Researcher: The target is the BON domain of the Escherichia coli outer membrane lipoprotein DolP: NDTWITTKVRSQLLTSDLVKSSNVKVTTENGEVFLMGLVTEREAKAAADIASRVSGVKRVTTAFTFIK

The starting binder is a nanobody: QVQLVESGGGLVQAGGSLRLSCAASGLTYRIYAMAWFRRAPGKEREFVAAILRRGGETYYADSVKGRFTISRDHAKNTVSLQMNSLRPEDTAVYYCAAEVELRIGDPQSKNQREYWGQGTRVTVSA

A model of the two together, with the target as the first chain:
Amino acid sequence: NDTWITTKVRSQLLTSDLVKSSNVKVTTENGEVFLMGLVTEREAKAAADIASRVSGVKRVTTAFTFIK
Amino acid sequence: QVQLVESGGGLVQAGGSLRLSCAASGLTYRIYAMAWFRRAPGKEREFVAAILRRGGETYYADSVKGRFTISRDHAKNTVSLQMNSLRPEDTAVYYCAAEVELRIGDPQSKNQREYWGQGTRVTVSA
Repeated sequence: NDTWITTKVRSQLLTSDLVKSSNVKVTTENGEVFLMGLVTEREAKAAADIASRVSGVKRVTTAFTFIK
Repeated sequence: QVQLVESGGGLVQAGGSLRLSCAASGLTYRIYAMAWFRRAPGKEREFVAAILRRGGETYYADSVKGRFTISRDHAKNTVSLQMNSLRPEDTAVYYCAAEVELRIGDPQSKNQREYWGQGTRVTVSA
């Protein structure tokens, strides 16, 4: 279920020190997680890694705009 | 390992209320999210509500918003689902789920795991 996957991804981002979760928008479609927002490259890599570890995620696609 | 046990199901008239509980035991400190799902006869299991371990953020399926409330007792690792204004279409077996991070001091852990309870039956009569 995509809502459950989104919930789990958001929970992991919220608890992470590596990325500010408020800067990351998460949507999930058919097990594919889409990550968007204004983040650093380091934060983008961390967010993608976090999302990829969540049960049920088939693929992570990022569409970040990098800052600094 | 985590074990989940649901309780509180039963028979109730339409318009009535029930409160479901899910007790978690085992390595519960690894749980980062818990949810309720339901499965009506002949249908696939569908998402009902979820709650995060930190922050207490909640999520609901559109079909239950405004009628169901998910809550958590952090000290007891218990999640509850308060179901109000019940309708016959809410009839289902309700399952508790938990997602556990398998990172036990190992930043290389790749997979998190879902655990599921055995379900509690809710029947809403017209």

Where do they meet?

Modeller: Mainly along a target helix carrying W4, T7, K8, S11 and Q12. The binder's A33, A35, F37, F47 and A50 gather around target W4, while its E99 and E114 form salt bridges with target K8. Numbering is sequential along each chain, not an antibody scheme. All structures and binding outcomes here are computed, not measured.

Researcher: What does L52Y+R54H+E99L do?

Modeller: Predicted binding is weaker. In the parent sequence, CDR2's L52 and R54 rest on the target helix, and CDR3's E99 pairs with target K8. The new design has no reliable pose, so contacts cannot show which replacement matters.

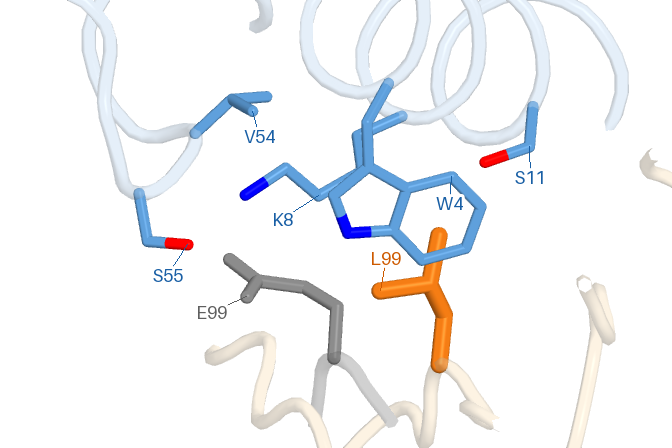
E99L near target W4, K8 and S55, with the old side chain gray, the new orange and target residues blue. Throughout, dashed lines are the polar contacts of just the one model drawn; only those that persist from model to model count as bonds in the text.

Researcher: And A50T+E99F+S109Y?

Modeller: A predicted loss, again without a dependable pose. CDR3's S109 has no steady contact, but CDR2's A50 and CDR3's E99 both touch target W4, where bulkier side chains may fit poorly.

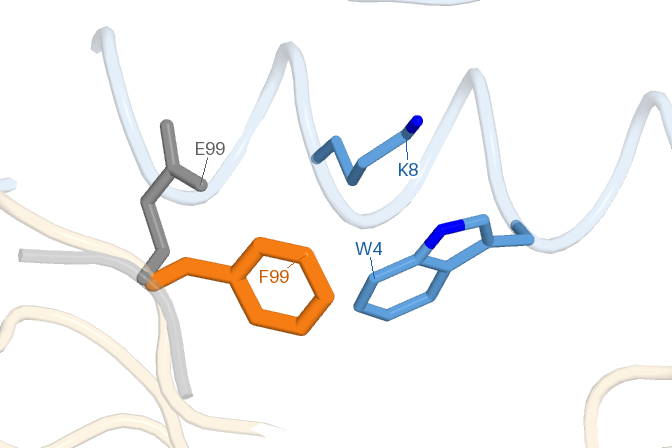
E99F near target W4 and K8, with the old binder laid onto the new pose.

Researcher: What about Y32L+Q112V+E114D?

Modeller: It is predicted to bind more tightly and becomes the parent sequence. In CDR1, L32 only grazes the helix that Y32 lay against. In CDR3, position 112 leaves target R53, V54 and S55 for Q12, and the shorter D114 keeps the salt bridge with target K8. Binder E99 trades its own bridge for hydrogen bonds to target S11 and Q12. CDR3 may sit better on the helix, though no single replacement can take credit.

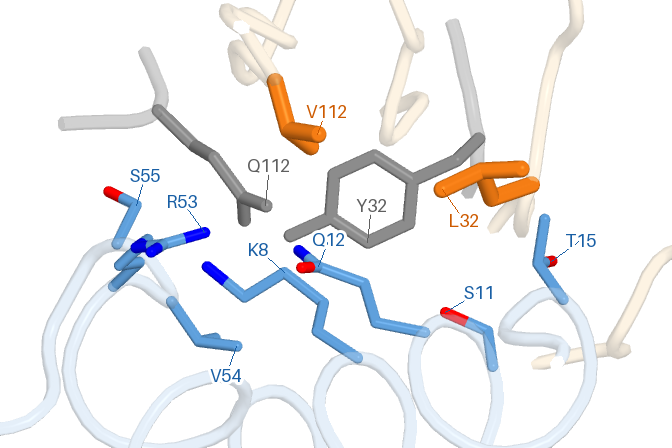
Y32L+Q112V with target S11, Q12 and R53.

Researcher: What happens with E99L alone?

Modeller: Predicted binding is essentially unchanged, so the parent sequence stays. Leucine loses the hydrogen bonds to target S11 and Q12 but still packs against W4 and K8, suggesting that this position needs no charge here.

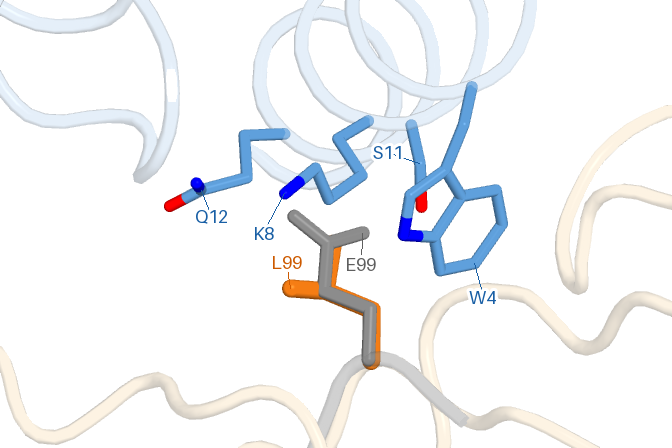
E99L with target W4, K8, S11 and Q12.

Researcher: How does A33P+R53F+P107D fare?

Modeller: The modelled interaction gets weaker. CDR1's P33 reaches beyond target W4 to K8 and S11, while binder positions 53 and 107 stay out of steady contact. Binder E99 loses target W4 and S11, and binder E57 loses its salt bridge with target R10. Proline may be crowding its neighbours.

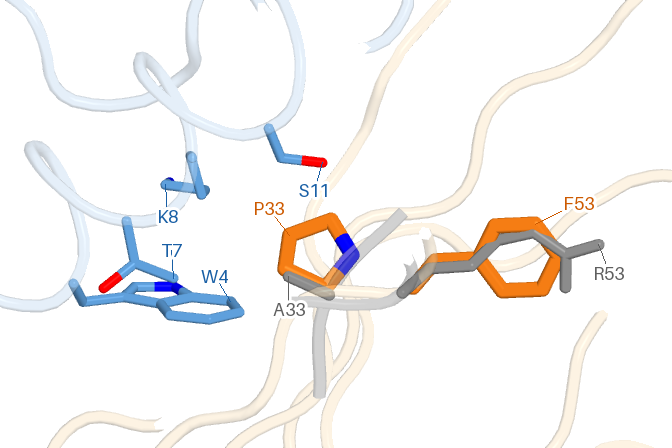
A33P+R53F with target W4, K8 and S11.

Researcher: And L52I+E57I+E99L?

Modeller: A slight predicted gain, and all three carry forward. In CDR2, I52 adds target R10 and L14 to leucine's contacts with T7 and S11, and I57 lies against target R10 in place of the salt bridge. L99 touches target W4, K8 and Q12. Broader nonpolar packing may offset the lost polar bonds.

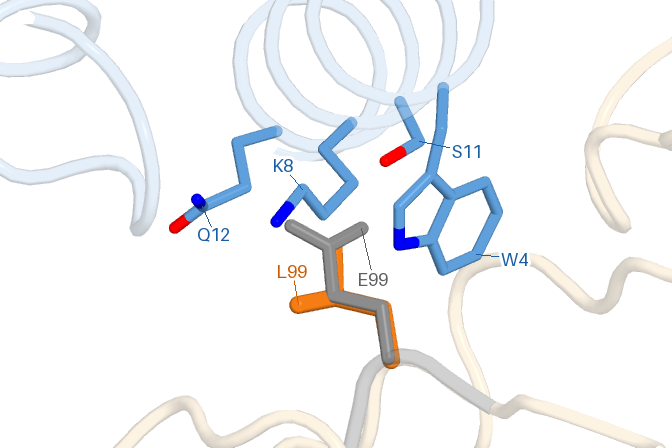
E99L beside target W4, K8, S11 and Q12.

Researcher: What does V112H do?

Modeller: Predicted binding is about the same, and valine stays. Histidine hydrogen-bonds to target Q12, which valine only brushes, but binder K110 comes close to the likewise positive target R53. These effects may cancel.

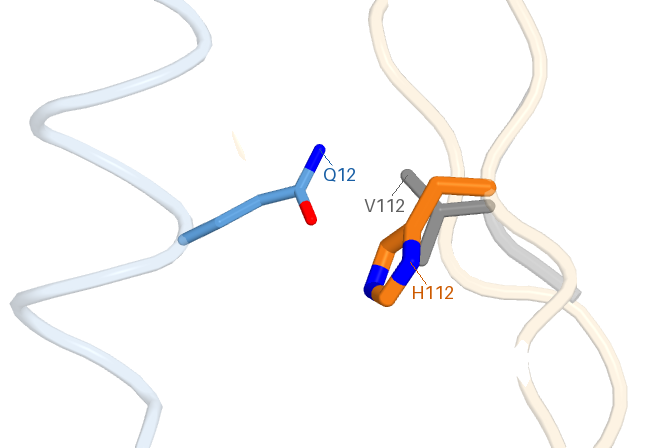
V112H beside target Q12.

Researcher: What about A33L+M34I+I52S?

Modeller: Predicted binding is far weaker, with no trustworthy pose. Binder A33 sits against target W4, which M34 scarcely reaches. Leucine may overfill that space, while serine probably gives up I52's packing along the helix.

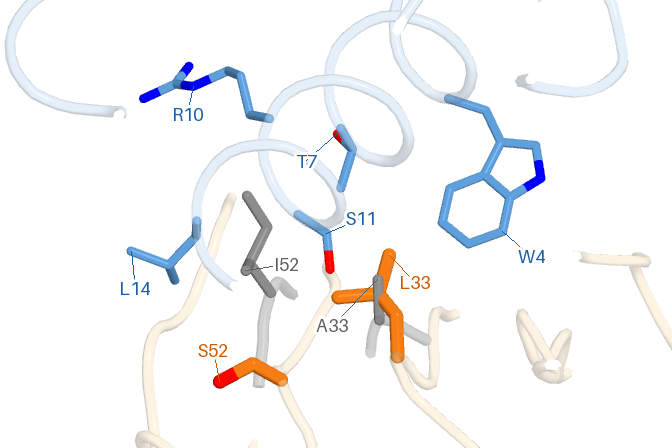
A33L+I52S with target W4, T7, R10 and L14.

Researcher: And I52E+I57D+Y59S, all in CDR2?

Modeller: Predicted binding is reduced. E52 gains a salt bridge with target R10 but loses S11 and L14, and D57 makes no lasting contact. S59 loses tyrosine's hydrogen bond to target R10 and most of its packing against T3 and T7. Pairing charges apparently cannot replace covering this surface.

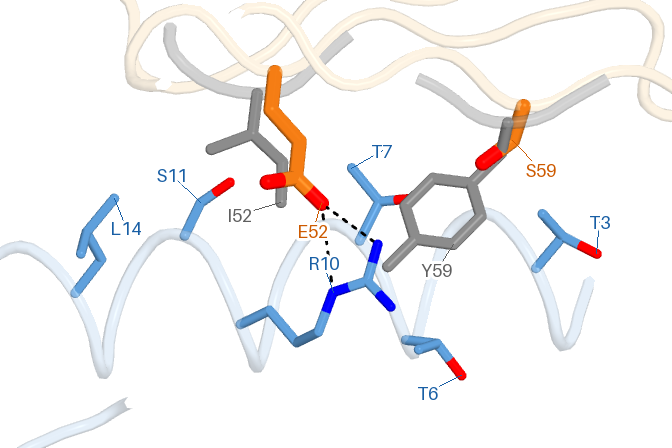
I52E+Y59S with target T3, T7, R10 and L14.

Researcher: How does R30S+P107D+V112T compare?

Modeller: It is predicted to bind more weakly. CDR1's S30 drops a faint contact with target T15, D107 grazes target R53, and T112 hydrogen-bonds to target Q12. Binder D114 loses a hydrogen bond to target W4, but these mixed changes give no clear explanation.

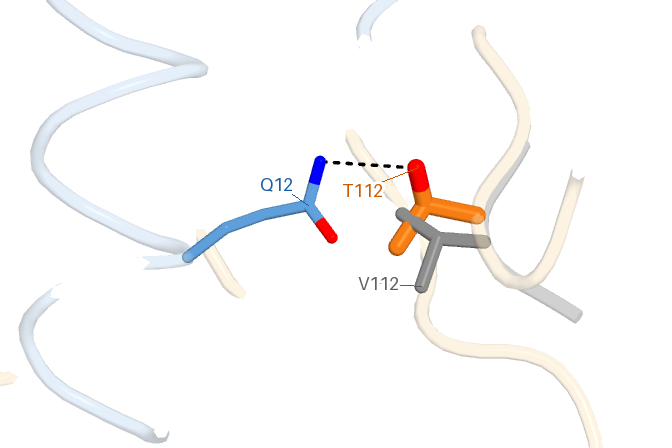
V112T beside target Q12.

Researcher: What of R54K+V112T+R113E?

Modeller: A predicted loss. K54 keeps arginine's hydrogen bond to the backbone of target L14, T112 rests on target Q12, and position 113 still has no steady partner. Binder Y59 loses its hydrogen bond to target R10, which may contribute.

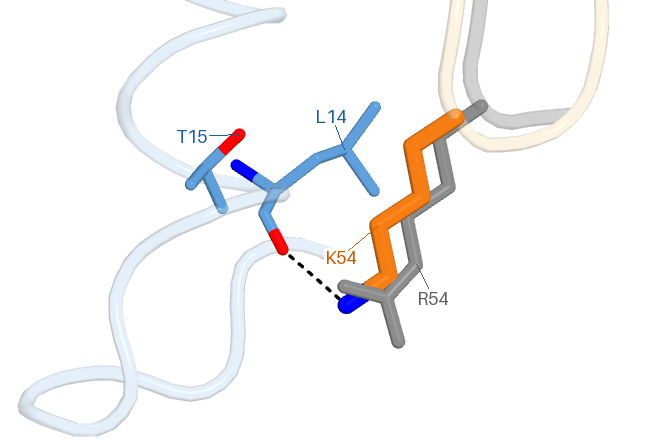
R54K beside target L14 and T15.

Researcher: And M34S+A50L+V112S?

Modeller: The modelled interaction gets much weaker, and the pose becomes uncertain. Binder M34 and V112 make only light contacts, whereas A50 fits against target W4 and T7. Leucine may be too large there, though its effect is not isolated.

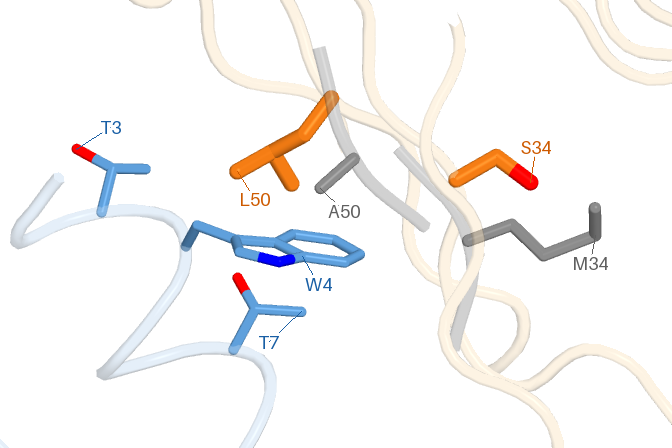
M34S+A50L with target T3, W4 and T7.

Researcher: What does R53G+K110L+V112T give?

Modeller: Weaker predicted binding. G53 skims target L14, CDR3's L110 finds new packing against target I50 and R53, and T112 hydrogen-bonds to target Q12. However, binder A50 loses target W4 and T7, suggesting that gains at the edge do not repay losses at the centre.

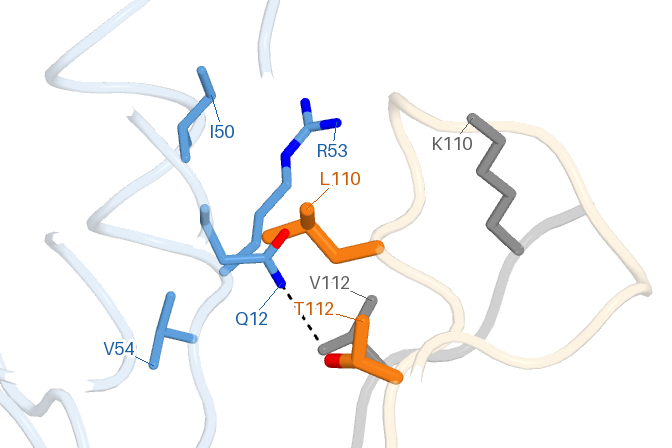
K110L+V112T with target Q12, I50 and R53, the old binder laid onto the new pose.

Researcher: How about A33K+Y59S+A98F?

Modeller: A large predicted loss, with no credible pose. Binder A33 touches target W4 and CDR3's A98 just reaches it, so large side chains may obstruct the tryptophan. Serine also lacks the ring with which Y59 covers target T3 and T7.

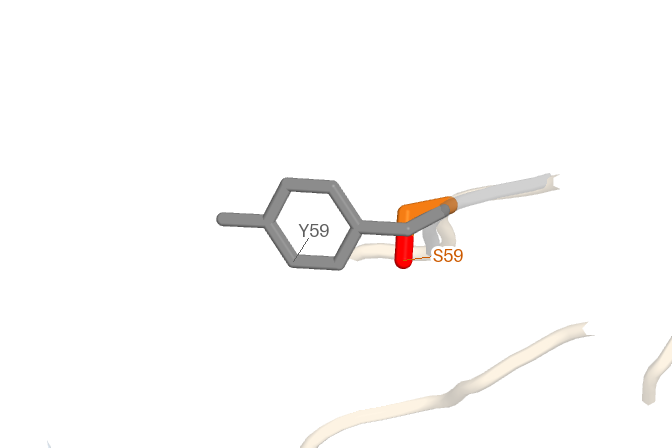
Y59S, with the old binder laid onto the new pose and no target residue close enough to draw.

Researcher: And Y59S+L99I+V112H?

Modeller: Predicted binding is reduced. I99 keeps target W4 and K8 but loses Q12, to which H112 hydrogen-bonds. S59 hardly reaches target T3 and T7 and loses the bond to R10. Since V112H alone changes little, the other replacements are likelier causes.

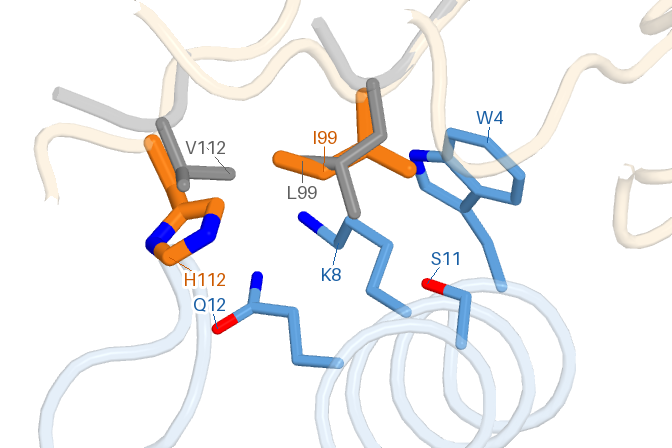
L99I+V112H with target W4, K8 and Q12.

Researcher: What happens with R30L+I52A+R54V?

Modeller: It is predicted to bind far more weakly, and its placement is unreliable. Binder R30 only grazes target T15, so likelier costs are shrinking I52 and removing the R54 side chain that hydrogen-bonds to the backbone of target L14.

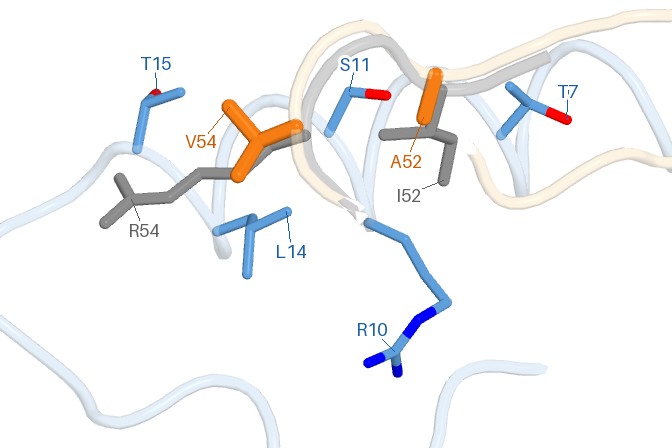
I52A+R54V with target T7, R10, S11 and L14.

Researcher: And L99H?

Modeller: Predicted binding is stronger, and the replacement is kept. Histidine preserves leucine's packing against target W4 and K8 and adds a hydrogen bond to Q12, although binder D114 loses its bond to target W4. A ring that both packs and hydrogen-bonds seems to suit this partly polar spot.

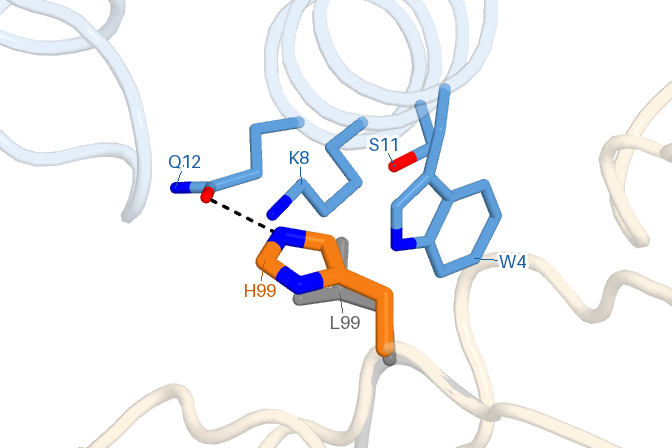
L99H with target W4, K8, S11 and Q12.

Researcher: Which design is best overall?

Modeller: The one carrying Y32L+L52I+E57I+E99H+Q112V+E114D. Its predicted binding is far stronger than the starting design's, with moderate confidence in the modelled interface: QVQLVESGGGLVQAGGSLRLSCAASGLTYRILAMAWFRRAPGKEREFVAAIIRRGGITYYADSVKGRFTISRDHAKNTVSLQMNSLRPEDTAVYYCAAHVELRIGDPQSKNVRDYWGQGTRVTVSA

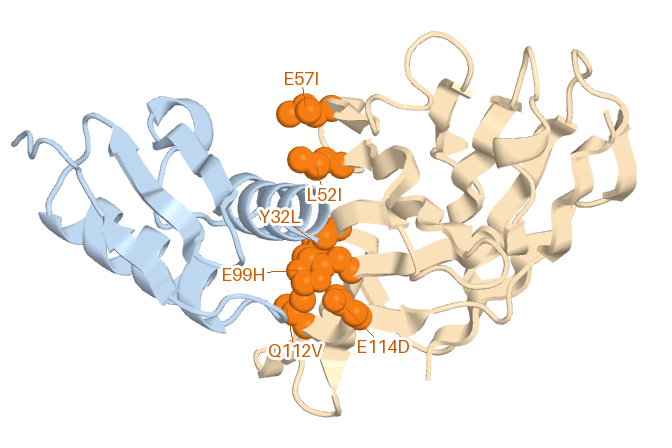
The final complex, target pale blue and binder pale orange, with side chains that differ from the start as orange spheres.

Researcher: What does this target want from a binder?

Modeller: The predictions favor a pocket for target W4, lined by the binder's small A33, A35 and A50 and aromatic framework F37, with F47 nearby on target N1 and T3. Along the helix, they favor branched, nonpolar I52, aromatic Y59 hydrogen-bonding to target R10, and a donor at 54 for the backbone of target L14. In CDR3, they favor histidine at 99, with an acid at 114 for target K8 and valine or histidine at 112 against target Q12.

They argue against enlarging binder positions 33 and 50, shrinking 52 or 59, and trading CDR2 packing for acidic side chains. Those cautions are inferences, since each comes from designs with several replacements.